Substitutions in a nanobody designed against the bacterial phosphocarrier protein HPr

Target, HPr: MPQQRVVRSIIVADPQGLHLRQAAECARVAAQFQCQISLKYGDRQAEDCRSPFDILQLGAGYGAEIIIEAVGPDAEQAVREIADILTSSYPA

Starting nanobody, numbered sequentially along the chain rather than by an antibody scheme: QVQLVESGGGLVQTGDSLRLSCAASGRTSSIEVMGWFRQAPGKERELVAAIMWDGDSTYYADFAKGRFTISRDNAKNMLYLRMSSLKPEDTAVYYCAAMREDNSGDWKTDYDYWGQGTQVTVSS

The predicted pose of the binder on its target:
Amino acid sequence: MPQQRVVRSIIVADPQGLHLRQAAECARVAAQFQCQISLKYGDRQAEDCRSPFDILQLGAGYGAEIIIEAVGPDAEQAVREIADILTSSYPA
Amino acid sequence: QVQLVESGGGLVQTGDSLRLSCAASGRTSSIEVMGWFRQAPGKERELVAAIMWDGDSTYYADFAKGRFTISRDNAKNMLYLRMSSLKPEDTAVYYCAAMREDNSGDWKTDYDYWGQGTQVTVSS
Repeated sequence: MPQQRVVRSIIVADPQGLHLRQAAECARVAAQFQCQISLKYGDRQAEDCRSPFDILQLGAGYGAEIIIEAVGPDAEQAVREIADILTSSYPA
Repeated sequence: QVQLVESGGGLVQTGDSLRLSCAASGRTSSIEVMGWFRQAPGKERELVAAIMWDGDSTYYADFAKGRFTISRDNAKNMLYLRMSSLKPEDTAVYYCAAMREDNSGDWKTDYDYWGQGTQVTVSS
């Protein structure tokens, strides 16, 4: 399969912003894909979406626009799943 | 419900190494992250390093990168901080802290459980 580049914009929906539970789930899910996944918020970037701390260091609050970029053979599915996690609200 | 007890602090010289230990007990199954903080006199407490409790992902503050190593032993419920190339600026009380999986607060400050601290003093 040729390598694909997929870019998608999402809005952080959790009133507490991106938090540990979301970041950890993103990292676990991202590890299952064969593509490089990065997240961008303003001038900040998590260059490998496999470290929860890199995701958290984006500092994205409620309503923040995150750009998801994935490059690789499974990029479309990866972006879809990461977007679903980042737009979720987590109950306690 | 979680108790944290630090040990291993002391007086050392510039350039020395030191390993801090933290024993966790109680209901530790809910812990998502553990970290080491430090507080020097008259300064705010600051995160030194953090580690995912069920993985190998780590975070280090800029001043700790290349000099400090955080690690854990879940079988013994132990957290460690190996500090090398110590400087007088590293003098502080060092705290072990744990953050619950359901905590949505600031991961750099809003930890649920804290130890009493262990003093590290680095002489010139």

All structures and binding changes described here were predicted by computation, and none was measured.

1. The first step combined V33K in the binder's CDR1 with T58I in CDR2, and predicted affinity decreased sharply. V33 had rested against target L20 and F53, whereas T58 only grazed F53. The variant could not be placed reliably on the target. A charged lysine between hydrophobic side chains was a plausible cause, although its effect could not be separated from that of T58I.

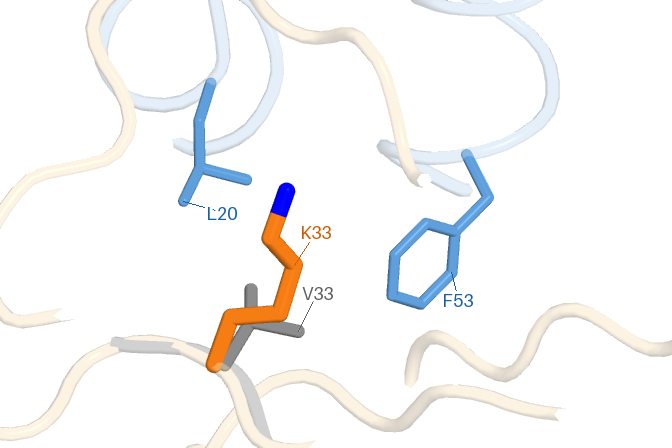
V33K overlaid on the earlier design's pose near target L20 and F53, with the old side chain in gray, the new one in orange and target residues in blue. In every panel, a dashed line is a polar contact in that particular model; some don't hold up in repeat predictions, and the text doesn't count them.

2. Y59S, in CDR2, was predicted to weaken binding. The tyrosine had lain against target F53 and Q57. Serine still touched F53 and formed a hydrogen bond to Q57, but that bond apparently did not make up for the broad surface of the ring.

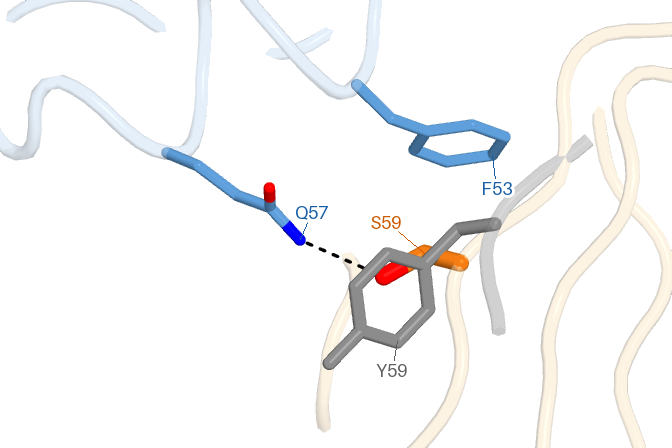
Y59S beside target F53 and Q57.

3. Introducing S57Y, M99Y and W107Y together gave a predicted loss. Binder position 57 exchanged its contact with target F53 for A27 and P52, while Y99 stayed against L20 as the methionine had. At binder position 107, the smaller ring kept target F53 and Q57 but no longer reached L56. Thinner coverage of this hydrophobic patch may have contributed, though no substitution was isolated.

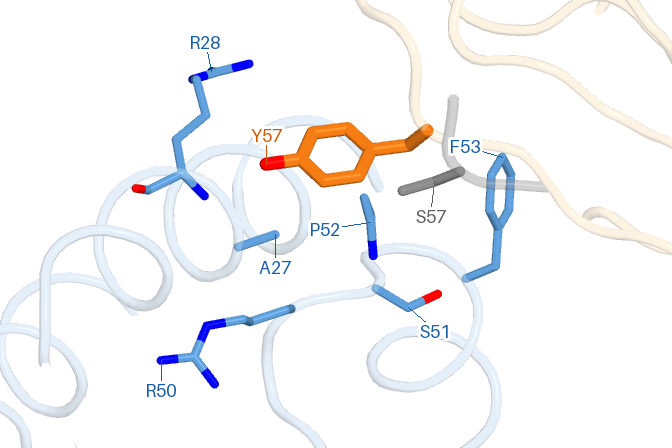
S57Y with nearby target residues, including A27, P52 and F53.

4. M52F, M99I and S104D left predicted affinity about the same. Binder F52 retained the methionine's contacts with target L20, P52 and F53, and I99 remained on L20. D104 left target H19 for a salt bridge with R21. Meanwhile, binder S57 traded its packing against F53 for hydrogen bonds to target S51 and the F53 backbone. The new polar interactions brought no net benefit, and the starting design remained the baseline, the best design so far.

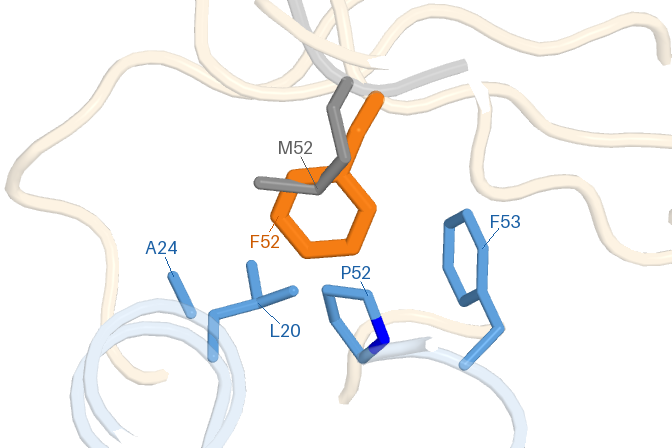
M52F among target L20, A24, P52 and F53.

5. Y59W made little difference to predicted binding and was not retained. Tryptophan covered target F53 and Q57 as tyrosine had, and added a hydrogen bond to Q57. Together with step 2, this suggested that side-chain bulk mattered more here than hydrogen bonding, and that tyrosine already supplied enough.

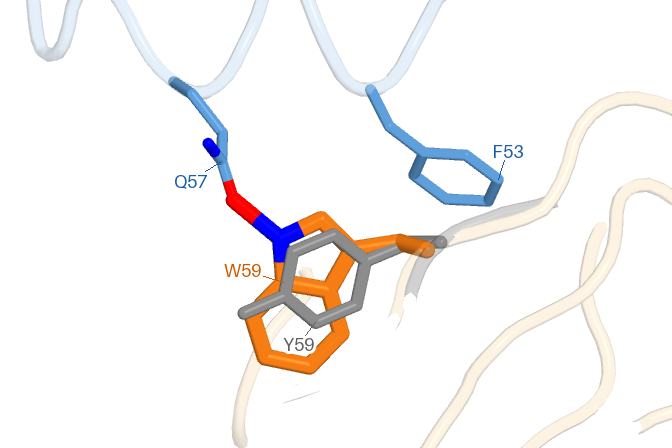
Y59W next to target F53 and Q57.

6. With E32L, R100G and W107F, predicted affinity was essentially unchanged, and the baseline stood. Leucine touched target L20 just as the binder's glutamate had, and neither residue at binder position 100 engaged the target consistently. F107 preserved the contacts with target F53, L56 and Q57, suggesting that a smaller nonpolar ring could serve there.

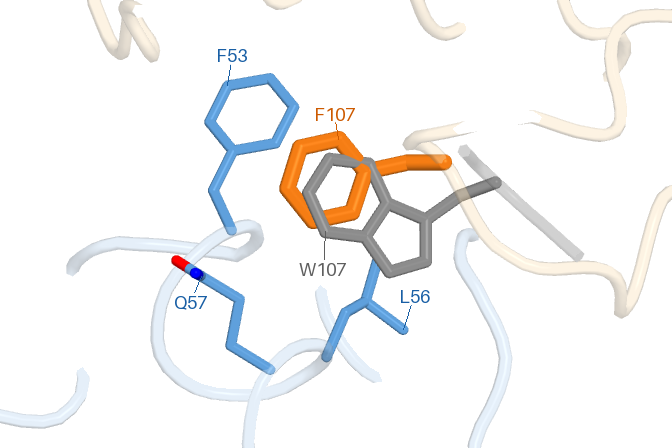
W107F alongside target F53, L56 and Q57.

7. The pair D54A and S104K was expected to enhance affinity and became the new baseline. Binder position 54 had no stable contact before or after. In CDR3, S104 had touched only target H19, whereas the longer lysine lay along Q16 and H19, formed a salt bridge with D14 and hydrogen-bonded to the backbone of Y90. Its reach and positive charge offered the likeliest explanation, although removing the charge of binder D54 could also have helped.

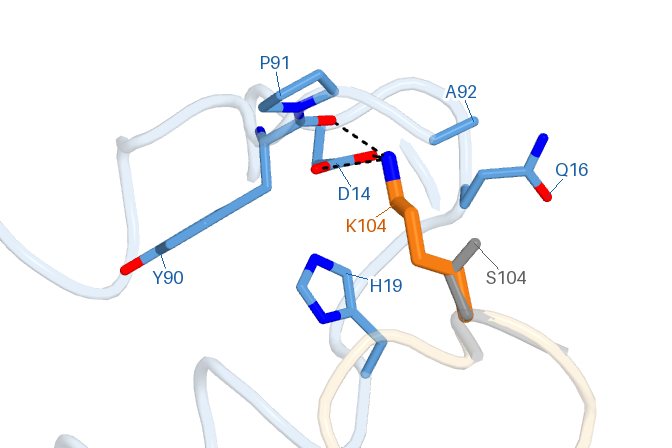
S104K with surrounding target residues, including D14, Q16, H19 and Y90.

8. D102E, in CDR3, had no appreciable effect on predicted affinity and was set aside. Neither side chain made lasting contact with the target, so lengthening it while keeping its charge altered little.

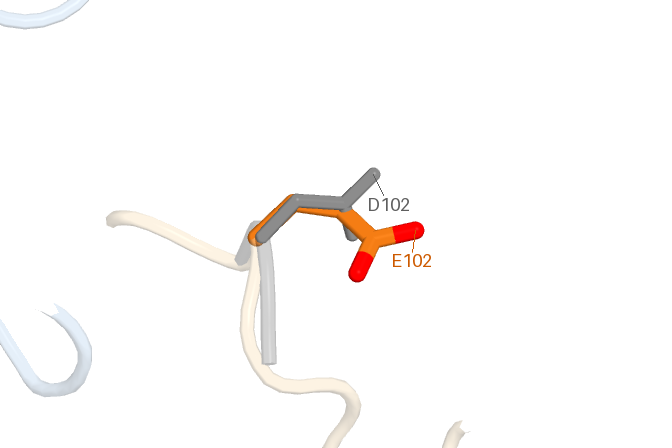
D102E, with no target residue close enough to be drawn.

9. Combining Y59S, K104W and W107L produced a large predicted loss, and no dependable complex was obtained. Y59S had already been unfavorable alone. In addition, tryptophan could not reproduce the salt bridge from binder K104 to target D14, and leucine offered less surface than binder W107 to target F53, L56 and Q57. The losses may have compounded, but their shares were unknown.

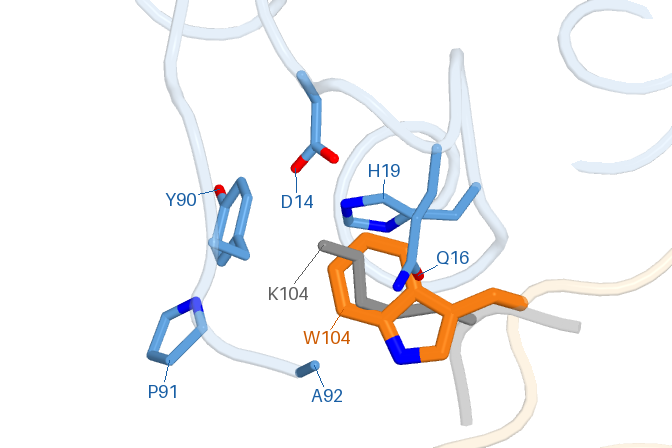
K104W near target D14, Q16, H19 and Y90.

10. I51Y, in CDR2, was predicted to strengthen binding greatly and was carried forward. Like the isoleucine, the tyrosine only brushed target F53. The changes appeared in its neighbors: binder M52 and A54 gained contact with target A24, and binder S57 with target P52. The substitution therefore seemed to act indirectly, perhaps by seating the loop more closely against the target's helices.

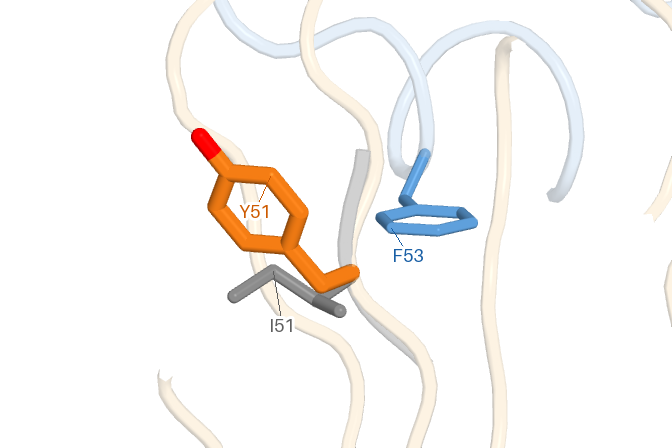
I51Y and target F53.

11. Predicted affinity increased with A50L, E101M and D102E, and all three entered the baseline. Leucine presented a larger hydrophobic side chain to target F53 than alanine had. Binder E101 had touched target R21 and formed a salt bridge with R28; methionine gave up that bridge, kept R21 and added A24. Binder position 102 stayed at the fringe of R21. Since D102E had been neutral on an earlier baseline, added nonpolar packing at binder position 50, 101 or both was the more probable source of the gain.

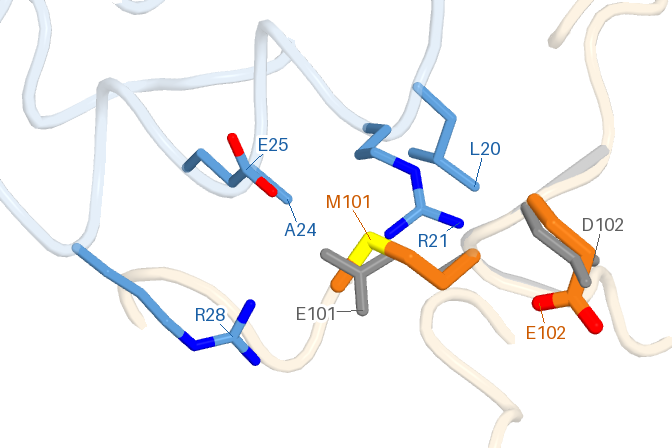
E101M and D102E near target residues including R21, A24 and R28.

12. Y59L was predicted to bind about as well as the baseline, which kept its tyrosine. Leucine maintained contact with target F53 but lost Q57. Considered with the serine and tryptophan variants, this implied that the position mainly needed a sizeable hydrophobic group against F53, not necessarily an aromatic one.

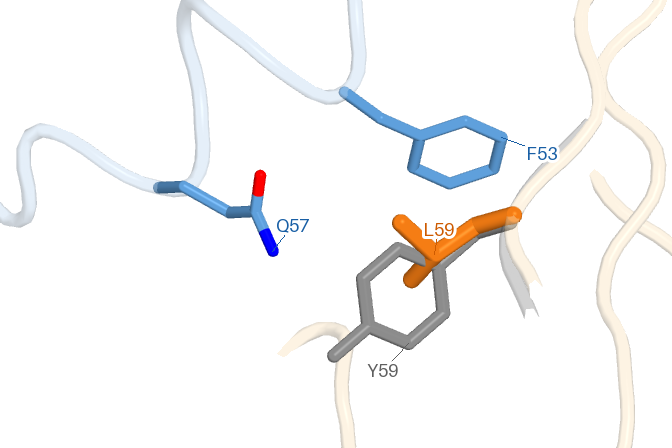
Y59L facing target F53 and Q57.

13. N103L, in CDR3, was expected to reduce affinity substantially. The asparagine had made only marginal contact with target L20, and leucine made no consistent contact at all. Binder M101 also lost its hold on target A24. These small changes did not fully explain the size of the loss; the asparagine may have supported the shape of the loop.

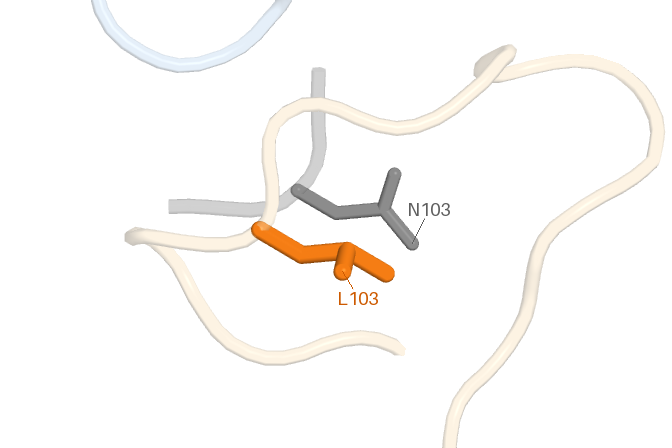
N103L, with no target residue near enough to be shown.

14. The variant carrying E32M and L50K was predicted to bind far worse and had no trustworthy placement on the target. In the current baseline, binder E32 lay against target L20 and A24 and formed a salt bridge with R28, the former partner of binder E101. Methionine could not make that bridge, while L50K put a charge where leucine had met target F53. Either change could have been responsible.

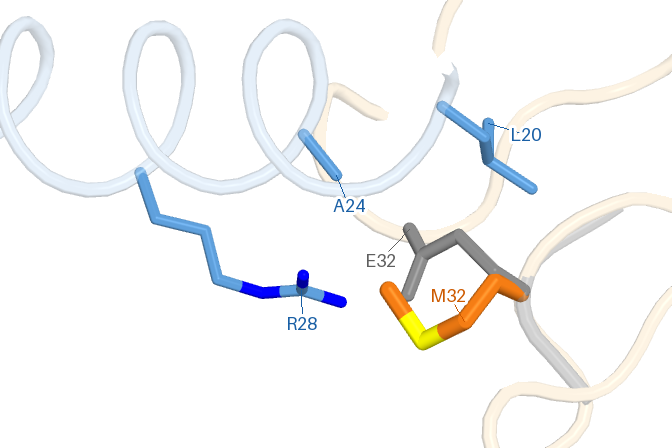
E32M overlaid on the earlier design's pose, with target L20, A24 and R28.

15. L50S, A54G and Y59H together lowered predicted affinity. Binder S50 and H59 still touched target F53, but with smaller, more polar side chains, and H59 did not reach Q57. Binder A54 had nestled against target A24 and R28, whereas glycine only skimmed these and nearby A27 and P52. Each substitution removed nonpolar surface, which probably loosened the fit overall.

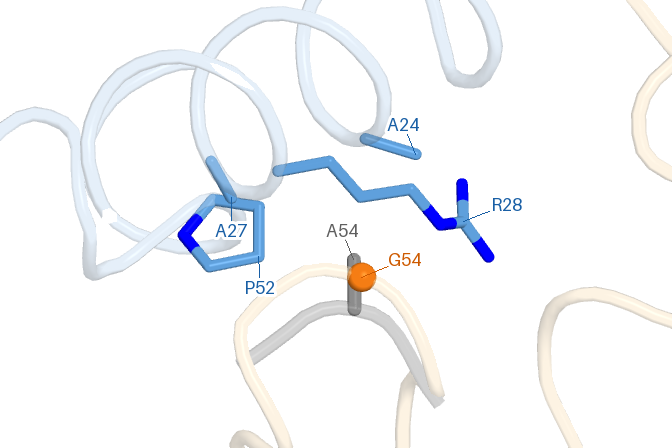
A54G near target A24, A27, R28 and P52.

16. E32L with M99I led to a steep decrease in predicted affinity. Both new side chains touched target L20, but binder position 32 lost A24 and the salt bridge with R28. Binder A54 also parted from A24 and R28, and binder M52 from L20, although W107 gained contact with L20. Each substitution had appeared earlier in a neutral combination. At step 6, however, E32 had no salt bridge to lose, which may explain the different result.

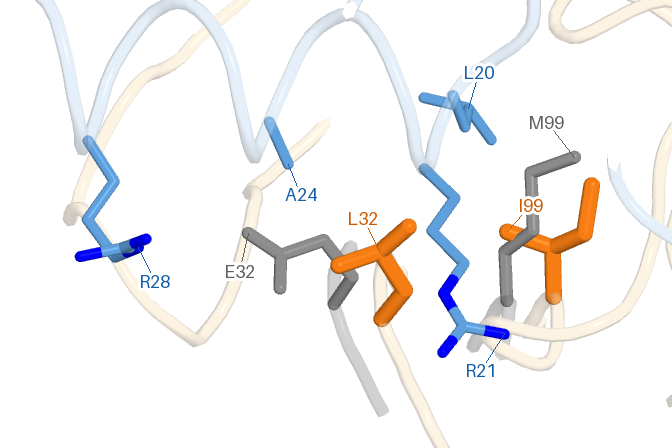
E32L and M99I with target L20, R21, A24 and R28.

17. L50I was predicted to weaken binding. Both isomers touched target F53, so the contacts did not account for the difference. Isoleucine branches closer to the backbone and may have fitted the available space less well.

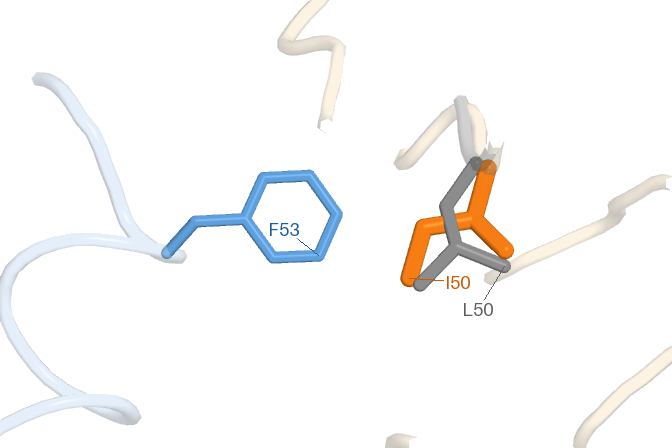
L50I beside target F53.

18. E32V alone caused a large predicted loss. Valine kept target L20 but lost A24 and the salt bridge with R28, while binder A54 lost R28 and binder M101 lost A24. This step isolated position 32 and agreed with steps 14 and 16. In this baseline, the glutamate appeared to anchor R28 and help hold the neighboring contacts in place.

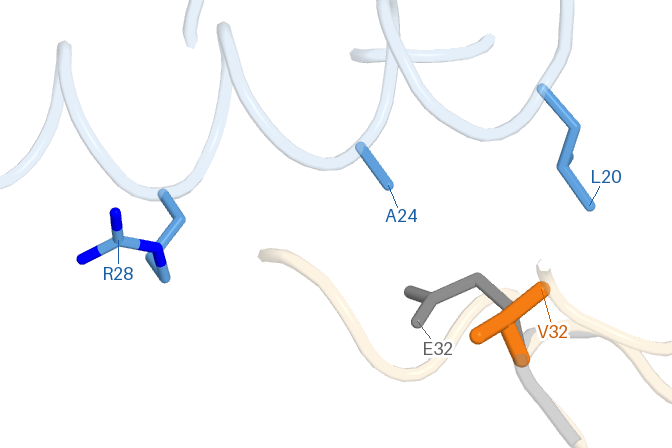
E32V with target L20, A24 and R28.

The best design was the baseline established at step 11, carrying A50L, I51Y, D54A, E101M, D102E and S104K. Its interface was modelled with confidence, and it was predicted to bind far better than the starting nanobody.

Final sequence: QVQLVESGGGLVQTGDSLRLSCAASGRTSSIEVMGWFRQAPGKERELVALYMWAGDSTYYADFAKGRFTISRDNAKNMLYLRMSSLKPEDTAVYYCAAMRMENKGDWKTDYDYWGQGTQVTVSS

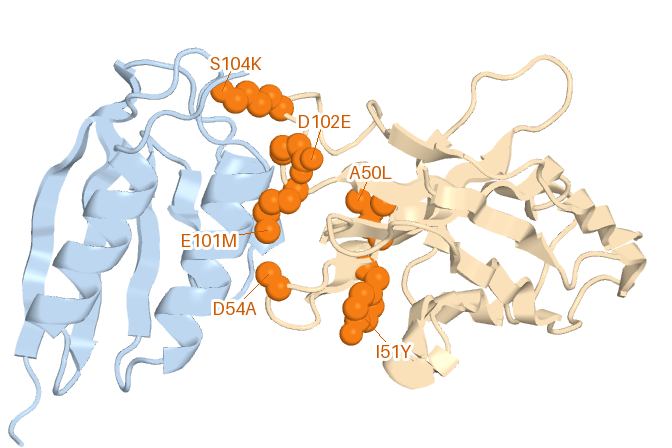
The final complex, with the target in pale blue, the binder in pale orange and side chains that differ from the start as orange spheres.

Overall, the predictions favored nonpolar coverage of target L20, A24, P52, F53 and L56, flanked by complementary charges. Binder V33, M52 and M99 covered L20, while L50, M52, S57, Y59 and W107 surrounded F53. Leucine was preferred to isoleucine at binder position 50. Position 59 accepted tyrosine, tryptophan or leucine, and position 107 appeared to suit tryptophan or phenylalanine. Binder A54 and M101 extended the packing to target A24. At the margins, the favored arrangement paired a glutamate at binder position 32 with target R28 and a lysine at 104 with target D14. Binder Y51 and N103 mattered despite little direct contact, possibly by shaping their loops.

The predictions argued against replacing binder N103 with leucine, placing a hydrophobic residue at 32 once its salt bridge had formed, or shrinking position 59 to serine. On weaker evidence from combined substitutions, they also disfavored lysine at binder positions 33 and 50, where it would face the target's hydrophobic patch.